Interviewer: The target is hydrogenase maturation factor HypA from Dechloromonas aromatica: MHEMSLAEGVLQLVEDTARRESASRVKLVVLEIGRLSSVEPEAIKFCFEAVTHGSIAQGAALEIIAVPGAGWCMQCAETVPMTELYGACPTCGSHQVQPTGGTEMRVKEIEIE

The starting antibody Fv, numbered sequentially along each chain, is: VH: EVQLVESGAEVKKPGSSVKVSCKASGGSFRNSIISWVRQAPGQGLEWMGRINVLRGTARYAQKFQGRVTITADESTSTAYMELSSLRSEDTAVYYCARGEPYEPFNPMAYWGQGTTVTVSS VL: QSALTQPASVSGSLGQSVTISCTGTSSNIGAYGFVSWYQQHPGKAPNLMIYDTNRASGVSNRFSGSKSGNTASLTISGLQAEDEADYYCSSLDSSGNPVFGGGTKLTVL

Computed backbone of the complex, before any changes:
């Protein structure tokens, strides 16, 4: 499952960070999830709870921040909102829109104890 | 440092037009989006329109379509908003605001001081 | 009629926290997932406080933004007298044009 593998990667990063900081417990993980990414927020929440069982991050809260989709419209010469990856510019209707934001997932913040 | 300085207060009669200027300094005026937002006394903020200076293309809120014209003059680093067929309900403070074309969703990070336009007979 | 709904007023005591809501629709906040917040003191121009969920440059960490579904929230912790102001949320309409909420007057008691 795509979200399971992503959740495992998040746990690895969190564990590596907690070890470097000599943390005893992870309290909170904050993820940014792009709206143009293929990551389903509820699915990754479920997977995160599963993969963290028995780890330093067990019981940690998971906060998800949706990152809006954005792309550079070549026609308008400005960044416009994108609601789907290959969508048209909402201003001029051109499909010459190169994604510039909202395509990825990343760990933004980790709170430890 | 980006600064926006607007023209002075105006008193106008119903049926006339007003043209407010917004002179920019700092940053690249050519690579900017200049928005116009008004606020009637005791009321909220109302977006009127904007211009992409590089392309010279303006967009307007539907409410103002046909009455507002937004332009820019790169040689003087000045944007203009002209509102025609003025009525008493157009009495408001008119703000210009600057955003960057690379920043998504048109954030209005820099604002002029506002121009009071009073429409009375 | 604003597509973004804010309460007309909110109050809180010094040192407390308050939350100001901004409710849109599936056509604006729900579609784009973007909200900004502006603060305006009487007689002054608006000031960008929150760009989506990030604080604008120079803005105190007492201000934080959050969003979920069609709703966004501005939370101000450790209320100070100078926080007394009008607060406006902003998003994009279905055509990608900015739209403001009706504004919320914050009173610090």
């Amino acid at each position: 499952m795509h979200e399971m593998s992503l959740a495992e990667g998040v746990l690895q990063l969190v564990e590596d960070t907690a070890r470097r900081e000599s943390a005893s417990r992870v309290k909170l993980v904050v993820l940014e999830i792009g709206r143009l990414s293929s990551v389903e927020p509820e699915a990754i929440k479920f997977c995160f709870e599963a993969v963290t069982h028995g780890s330093i991050a067990q019981g940690a809260a998971l906060e998800i921040i949706a990152v809006p989709g954005a792309g550079w419209c070549m026609q308008c010469a400005e960044t416009v909102p994108m609601t789907e990856l290959y969508g048209a510019c909402p201003t001029c209707g051109s499909h010459q829109v190169q994604p510039t934001g909202g395509t990825e997932m990343r760990v933004k913040e980790i709170e430890i104890e | 440092e980006v600064q926006l300085v607007e023209s002075g207060a105006e008193v106008k009669k119903p049926g006339s037009s007003v043209k407010v200027s917004c002179k920019a300094s700092g940053g690249s005026f050519r690579n900017s989006i200049i928005s116009w937002v008004r606020q009637a006394p005791g009321q909220g903020l109302e977006w009127m329109g904007r211009i992409n200076v590089l392309r010279g293309t303006a967009r307007y809120a539907q409410k103002f379509q046909g009455r507002v014209t937004i332009t820019a003059d790169e040689s003087t680093s000045t944007a203009y908003m002209e509102l025609s067929s003025l009525r008493s309900e157009d009495t408001a403070v008119y703000y210009c605001a600057r955003g960057e074309p690379y920043e998504p969703f048109n954030p209005m990070a820099y604002w002029g001081q506002g121009t009071t336009v009073t429409v009375s007979s | 009629q604003s597509a973004l709904t804010q309460p007309a007023s909110v109050s809180g005591s010094l040192g407390q926290s308050v939350t100001i809501s901004c409710t849109g629709t599936s056509s604006n906040i729900g579609a784009y997932g973007f909200v900004s917040w502006y603060q305006q003191h009487p007689g002054k121009a608006p000031n960008l406080m929150i760009y989506d969920t990030n604080r604008a440059s120079g803005v105190s960490n007492r201000f934080s933004g959050s969003k979920s579904g069609n709703t966004a929230s501005l939370t101000i912790s450790g209320l100070q007298a100078e926080d007394e102001a009008d607060y406006y949320c902003s998003s994009l309409d279905s055509s990608g044009n900015p739209v403001f909420g009706g504004g919320t007057k914050l009173t610090v008691l």

All structures and binding effects here come from computation rather than measurement.

In the first round, does serine in place of heavy Tyr102, together with asparagine in place of light Gly96, impair binding?

Designer: No, predicted binding improves, and both enter the parent sequence. In CDR-H3, heavy Ser102 keeps a backbone hydrogen bond to target Thr79 but leaves target Trp72, which heavy Pro101 now touches. In CDR-L3, where glycine had no stable contact, light Asn96 meets target Pro81 and Pro90 and hydrogen-bonds to Thr91. This round alone cannot divide the credit.

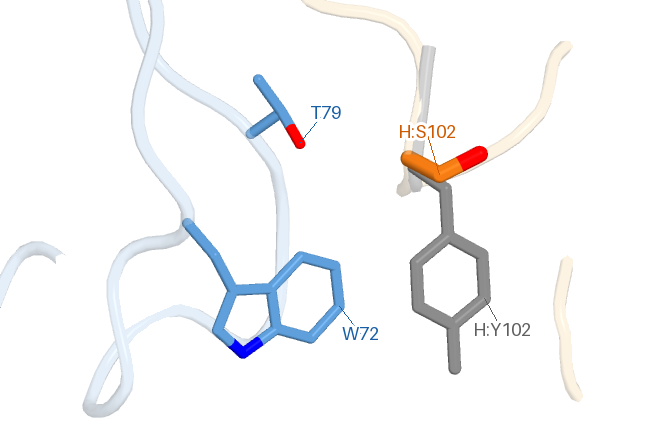
Serine (orange) in place of heavy Tyr102 (gray), with target Trp72 and Thr79 in blue. Dashes in these pictures mark polar contacts in a single prediction; the description keeps to bonds found in a majority of the models.

Interviewer: With glycine back in place of light Asn96, would the binder hold on more firmly?

Designer: No, about as firmly in the prediction, so asparagine stays. Its contacts vanish, as does that between heavy Pro101 and target Trp72. The earlier gain therefore seems to come from heavy Ser102, though the contacts don't show why.

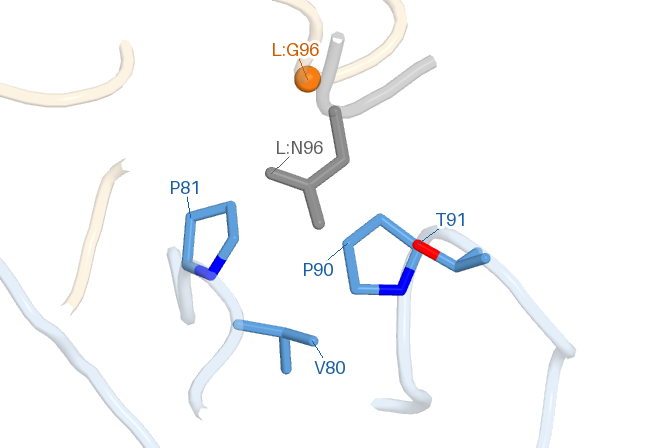
Glycine in place of light Asn96, with target Pro81, Pro90 and Thr91.

Interviewer: Can asparagine in place of heavy Arg50 be regarded as beneficial?

Designer: No, it is predicted to be detrimental. This CDR-H2 arginine forms a salt bridge with target Glu78. The shorter, neutral asparagine makes no lasting contact, so losing the charge pair is the likely cost.

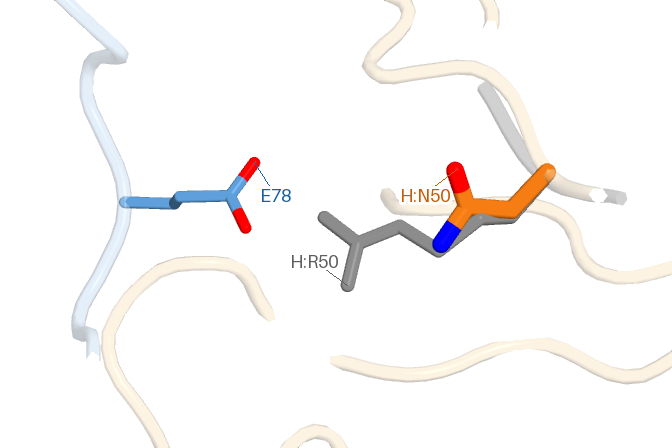
Asparagine in place of heavy Arg50, with target Glu78.

Interviewer: Would you expect methionine in place of light Tyr32 to help?

Designer: No, it should hinder engagement. Both residues rest against target Pro81 and Thr83 from CDR-L1, but with methionine, heavy Pro104 leaves target Ala70 and Thr79, and light Lys67 loses its hydrogen bond to target Ala66. A rigid ring may seat the binder better than a flexible chain.

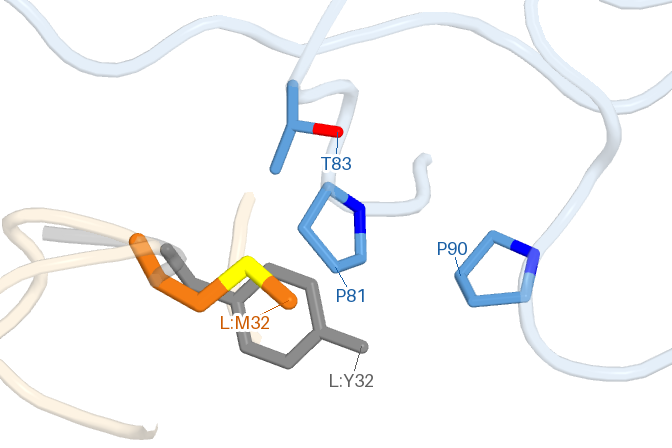
Methionine in place of light Tyr32, with target Pro81, Thr83 and Pro90.

Interviewer: Does phenylalanine in place of light Asp52 impair binding?

Designer: No, modelled binding is left intact. This CDR-L2 position keeps its contact with target Pro68 and adds Val67, while light Lys67 again loses its hydrogen bond. The changes may cancel, and aspartate stays.

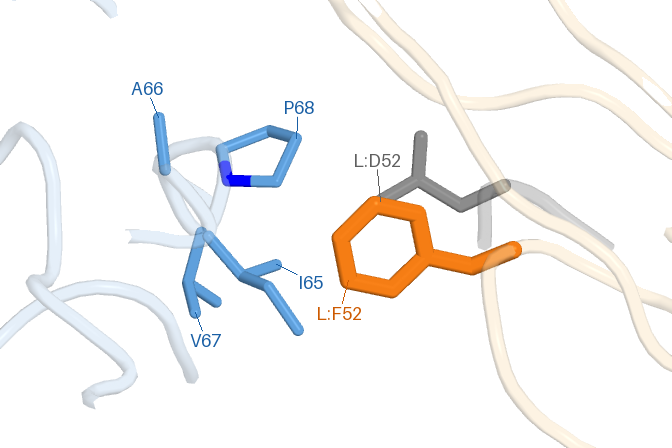
Phenylalanine in place of light Asp52, with target Ala66, Val67 and Pro68.

Interviewer: Would phenylalanine in place of heavy Arg55 give a firmer hold?

Designer: No, the predicted hold is weaker. From CDR-H2, arginine hydrogen-bonds to the backbone of target Met74 and Gln75 and lies against Ala77. Phenylalanine's ring cannot make those bonds and meets target Trp72 instead. The pose shifts, and heavy Asn52 loses its bonds to the backbone of target Cys76 and Ala77, suggesting that this patch needs polar partners.

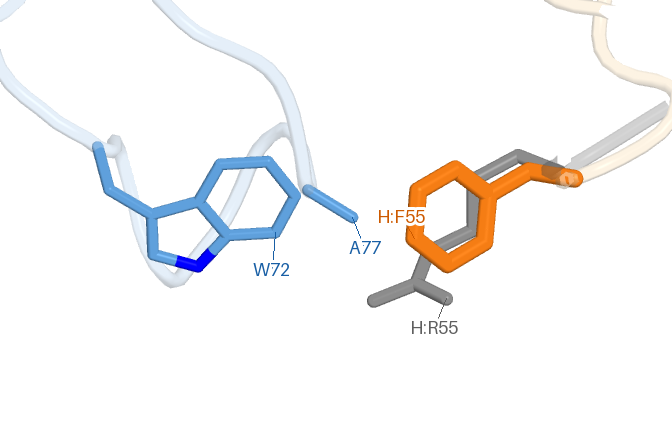
Phenylalanine in place of heavy Arg55, with the old binder overlaid on the new pose beside target Trp72 and Ala77.

Interviewer: Is glutamine in place of heavy Arg59 beneficial?

Designer: No, it is computed to be inconsequential. This CDR-H2 arginine only grazes target Glu78 and Thr91, so there is probably little to lose. Glutamine settles against that threonine, while heavy Pro101 and Pro104 lose some packing.

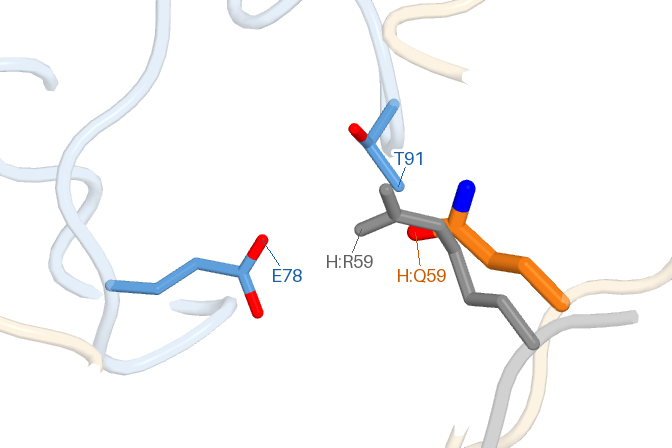
Glutamine in place of heavy Arg59, with target Glu78 and Thr91.

Interviewer: Should phenylalanine in place of light Asn96 help the binder engage?

Designer: No, predicted engagement seems unaffected. The ring still touches target Pro81 and Pro90 but gives up the hydrogen bond to Thr91, which looks dispensable, as it does with glycine.

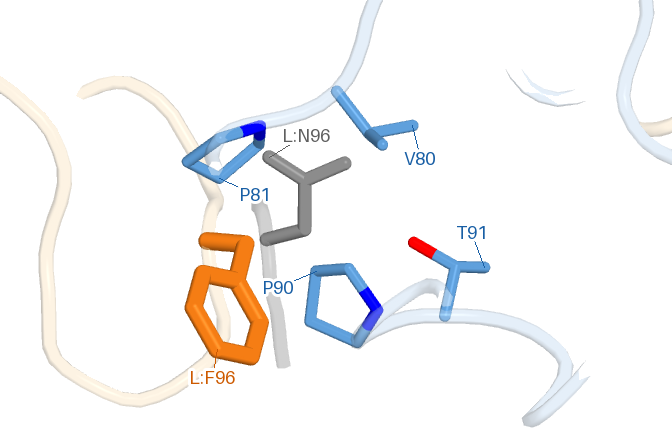
Phenylalanine in place of light Asn96, with target Pro81, Pro90 and Thr91.

Interviewer: Does valine in place of light Ala31 impair binding?

Designer: No, predicted binding improves slightly, and valine joins the parent sequence. This CDR-L1 position loses a backbone hydrogen bond to target Arg35 and now merely brushes Thr83. The contacts don't explain the gain.

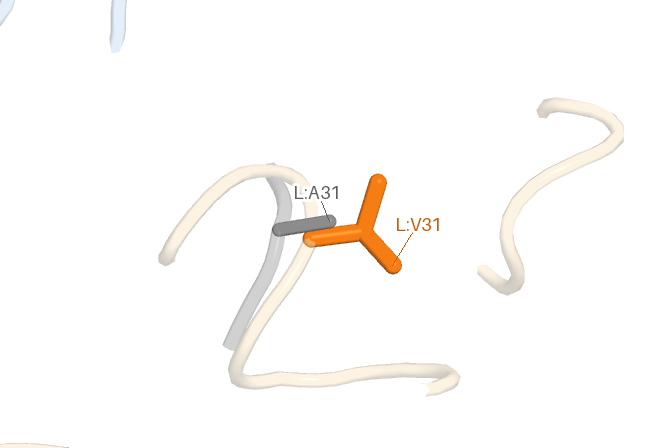
Valine in place of light Ala31, with no target residue near enough to draw.

Interviewer: With tryptophan in place of light Asn96, would the binder hold on more firmly?

Designer: No, slightly less firmly in the model. Tryptophan keeps target Pro81 and adds Thr83 and Pro90, without the bond to Thr91. Meanwhile, light Tyr32 moves from target Pro81 and Thr83 to Gly34, Arg35 and Ala66. Since phenylalanine is tolerated, the larger indole may be crowding out that tyrosine.

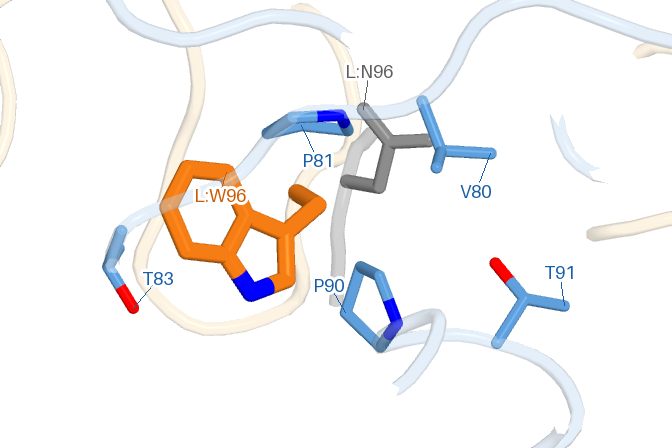
Tryptophan in place of light Asn96, with target Pro81, Thr83, Pro90 and Thr91.

Interviewer: Can phenylalanine in place of light Gly33 be considered beneficial?

Designer: No, it makes no clear predicted difference. Glycine in CDR-L1 skims target Arg35 and Pro68, and the ring skims only the proline. Its neighbours gain contacts while light Asp52 and Asn96 lose some, perhaps an even trade.

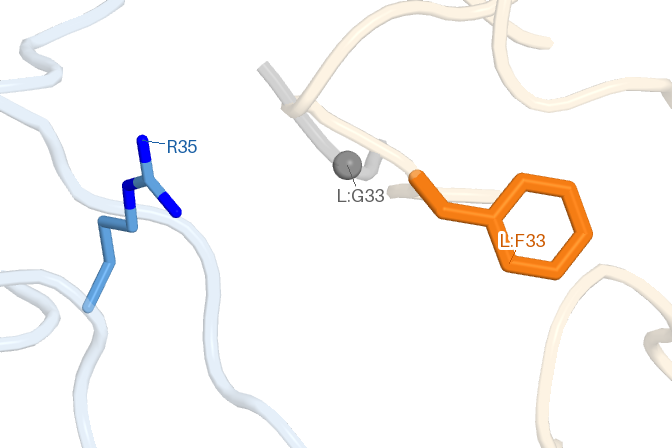
Phenylalanine in place of light Gly33, with target Arg35.

Interviewer: Would you expect tyrosine in place of heavy Pro101, with asparagine in place of heavy Ser102, to help?

Designer: No, modelled engagement seems unaffected, and neither is kept. Tyrosine sits against target Trp72 and Glu78 as proline does, and both positions still hydrogen-bond to target Thr79. Those bonds use the backbone, which may explain the tolerance.

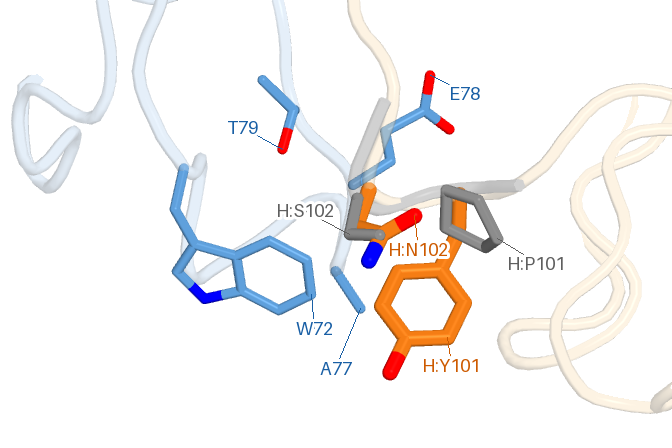
Tyrosine and asparagine in place of heavy Pro101 and Ser102, with target Trp72, Glu78 and Thr79.

Interviewer: Does aspartate in place of light Tyr32 impair binding?

Designer: Yes, predicted binding is impaired. Aspartate forms a salt bridge with target Arg35 and touches Pro68, but abandons Pro81 and Thr83. Light Lys67 also loses its hydrogen bond. The new charge pair apparently cannot make up for the ring's packing.

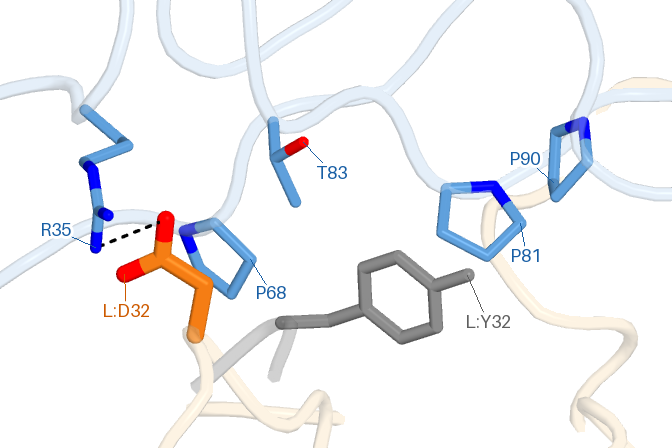
Aspartate in place of light Tyr32, with target Arg35, Pro68, Pro81 and Thr83.

Interviewer: Would phenylalanine in place of heavy Pro101 give a firmer hold?

Designer: No, the predicted hold is far weaker. Proline contacts target Trp72, Glu78 and Thr79, but this variant cannot be placed reliably, leaving no contacts to compare. Bulk alone is a doubtful explanation, because tyrosine is tolerated here alongside heavy Asn102.

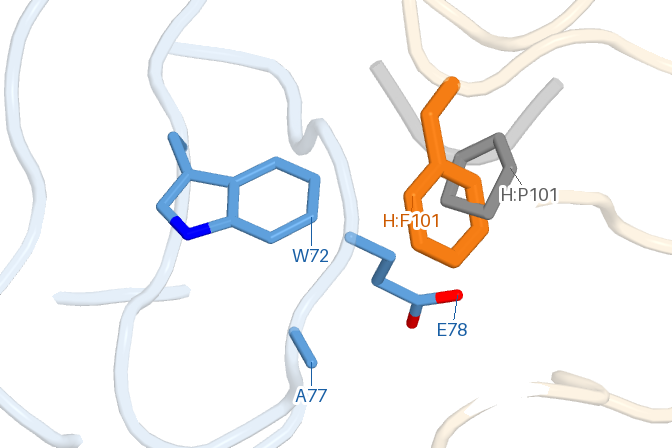
Phenylalanine in place of heavy Pro101, with target Trp72, Ala77 and Glu78.

Interviewer: Is tryptophan in place of light Pro98 beneficial?

Designer: No, it is predicted to be inconsequential. Neither residue at this CDR-L3 position touches the target consistently, so the added surface probably has nothing to engage.

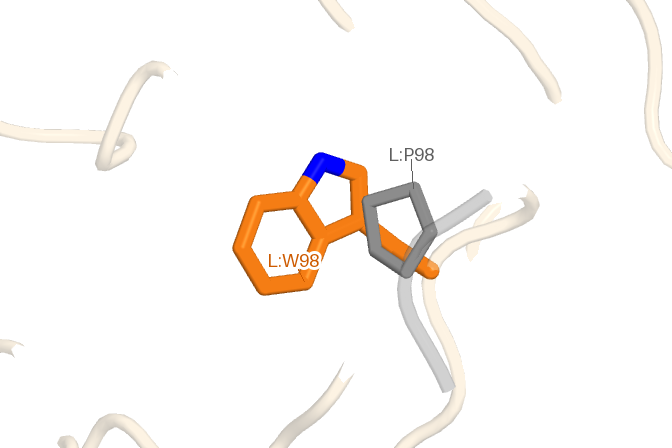
Tryptophan in place of light Pro98, with no target residue near enough to draw.

Interviewer: Would you expect lysine in place of heavy Arg55, with aspartate in place of heavy Pro101, to help?

Designer: No, computed engagement is about the same, and the parent sequence stands. Lysine stays against target Ala77 but loses the bonds to Met74 and Gln75. Aspartate preserves proline's contacts, and heavy Arg59 gains a salt bridge with target Glu78. That may compensate, but the two mutations' effects cannot be separated.

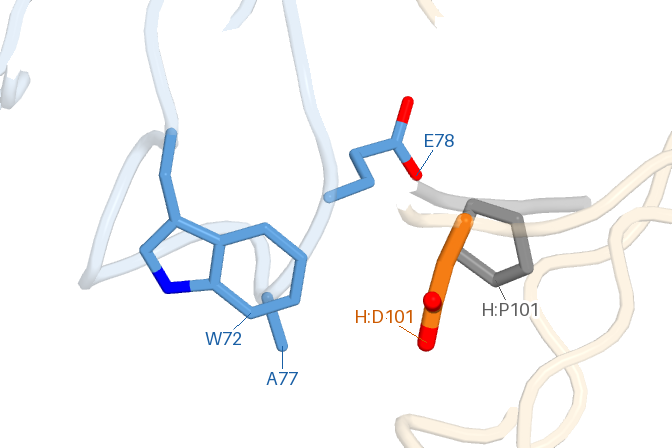
Aspartate in place of heavy Pro101, with target Trp72, Ala77 and Glu78.

Interviewer: Does isoleucine in place of heavy Pro101 impair binding?

Designer: No, predicted binding improves slightly, and isoleucine is kept. It retains the packing against target Trp72 and Glu78 and the backbone pairing with Thr79, though a second bond to that threonine goes and heavy Ile33 leaves target Glu78. The branched side chain may fit more snugly, but no new contact accounts for the gain.

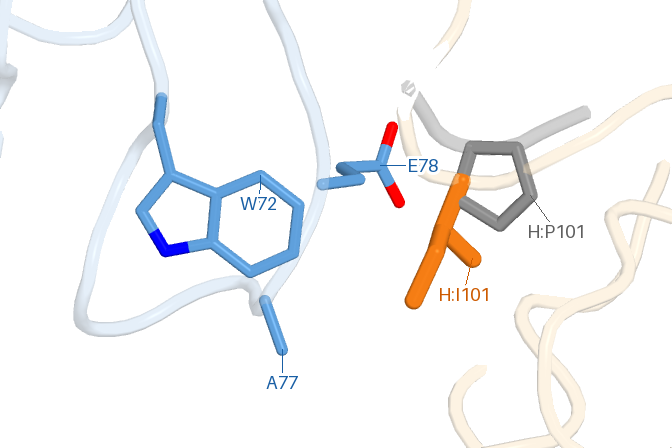
Isoleucine in place of heavy Pro101, with target Trp72, Ala77 and Glu78.

Interviewer: Which design ranks best overall?

Designer: The one carrying heavy Ile101 and Ser102 with light Val31 and Asn96. Its predicted binding is far better than the starting design's, with moderate confidence in the interface. Its sequence is: VH: EVQLVESGAEVKKPGSSVKVSCKASGGSFRNSIISWVRQAPGQGLEWMGRINVLRGTARYAQKFQGRVTITADESTSTAYMELSSLRSEDTAVYYCARGEISEPFNPMAYWGQGTTVTVSS VL: QSALTQPASVSGSLGQSVTISCTGTSSNIGVYGFVSWYQQHPGKAPNLMIYDTNRASGVSNRFSGSKSGNTASLTISGLQAEDEADYYCSSLDSSNNPVFGGGTKLTVL

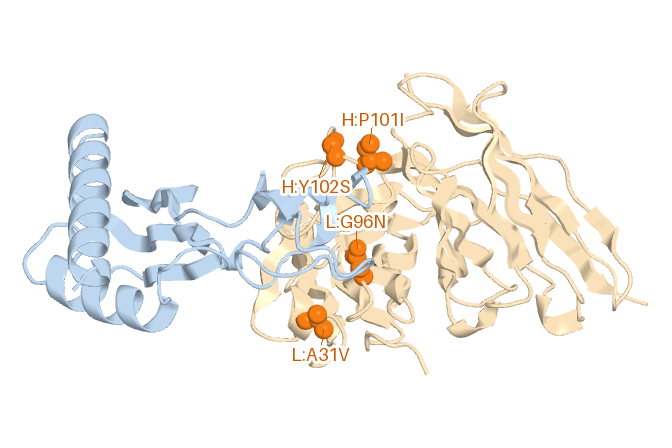
The final complex, with the target pale blue, the binder pale orange and side chains that differ from the start as orange spheres.

Interviewer: What does this target want from a binder?

Designer: The predictions favor a polar CDR-H2: heavy Arg50 pairing with target Glu78, and heavy Asn52 and Arg55 donating hydrogen bonds to the target backbone from Met74 to Ala77. In CDR-H3, they favor backbone bonds to target Thr79, with serine over tyrosine at heavy 102 and a slight preference for isoleucine at heavy 101. Heavy Pro104 and Phe105 add nonpolar packing, though no mutation tests them. Light 32 does best as tyrosine, its ring against target Pro81 and Thr83.

They argue against losing that ring or the heavy Arg50 salt bridge, against phenylalanine at heavy 55 or 101, and mildly against tryptophan at light 96. Aromatic side chains at light 33, 52 or 98 bring no predicted benefit.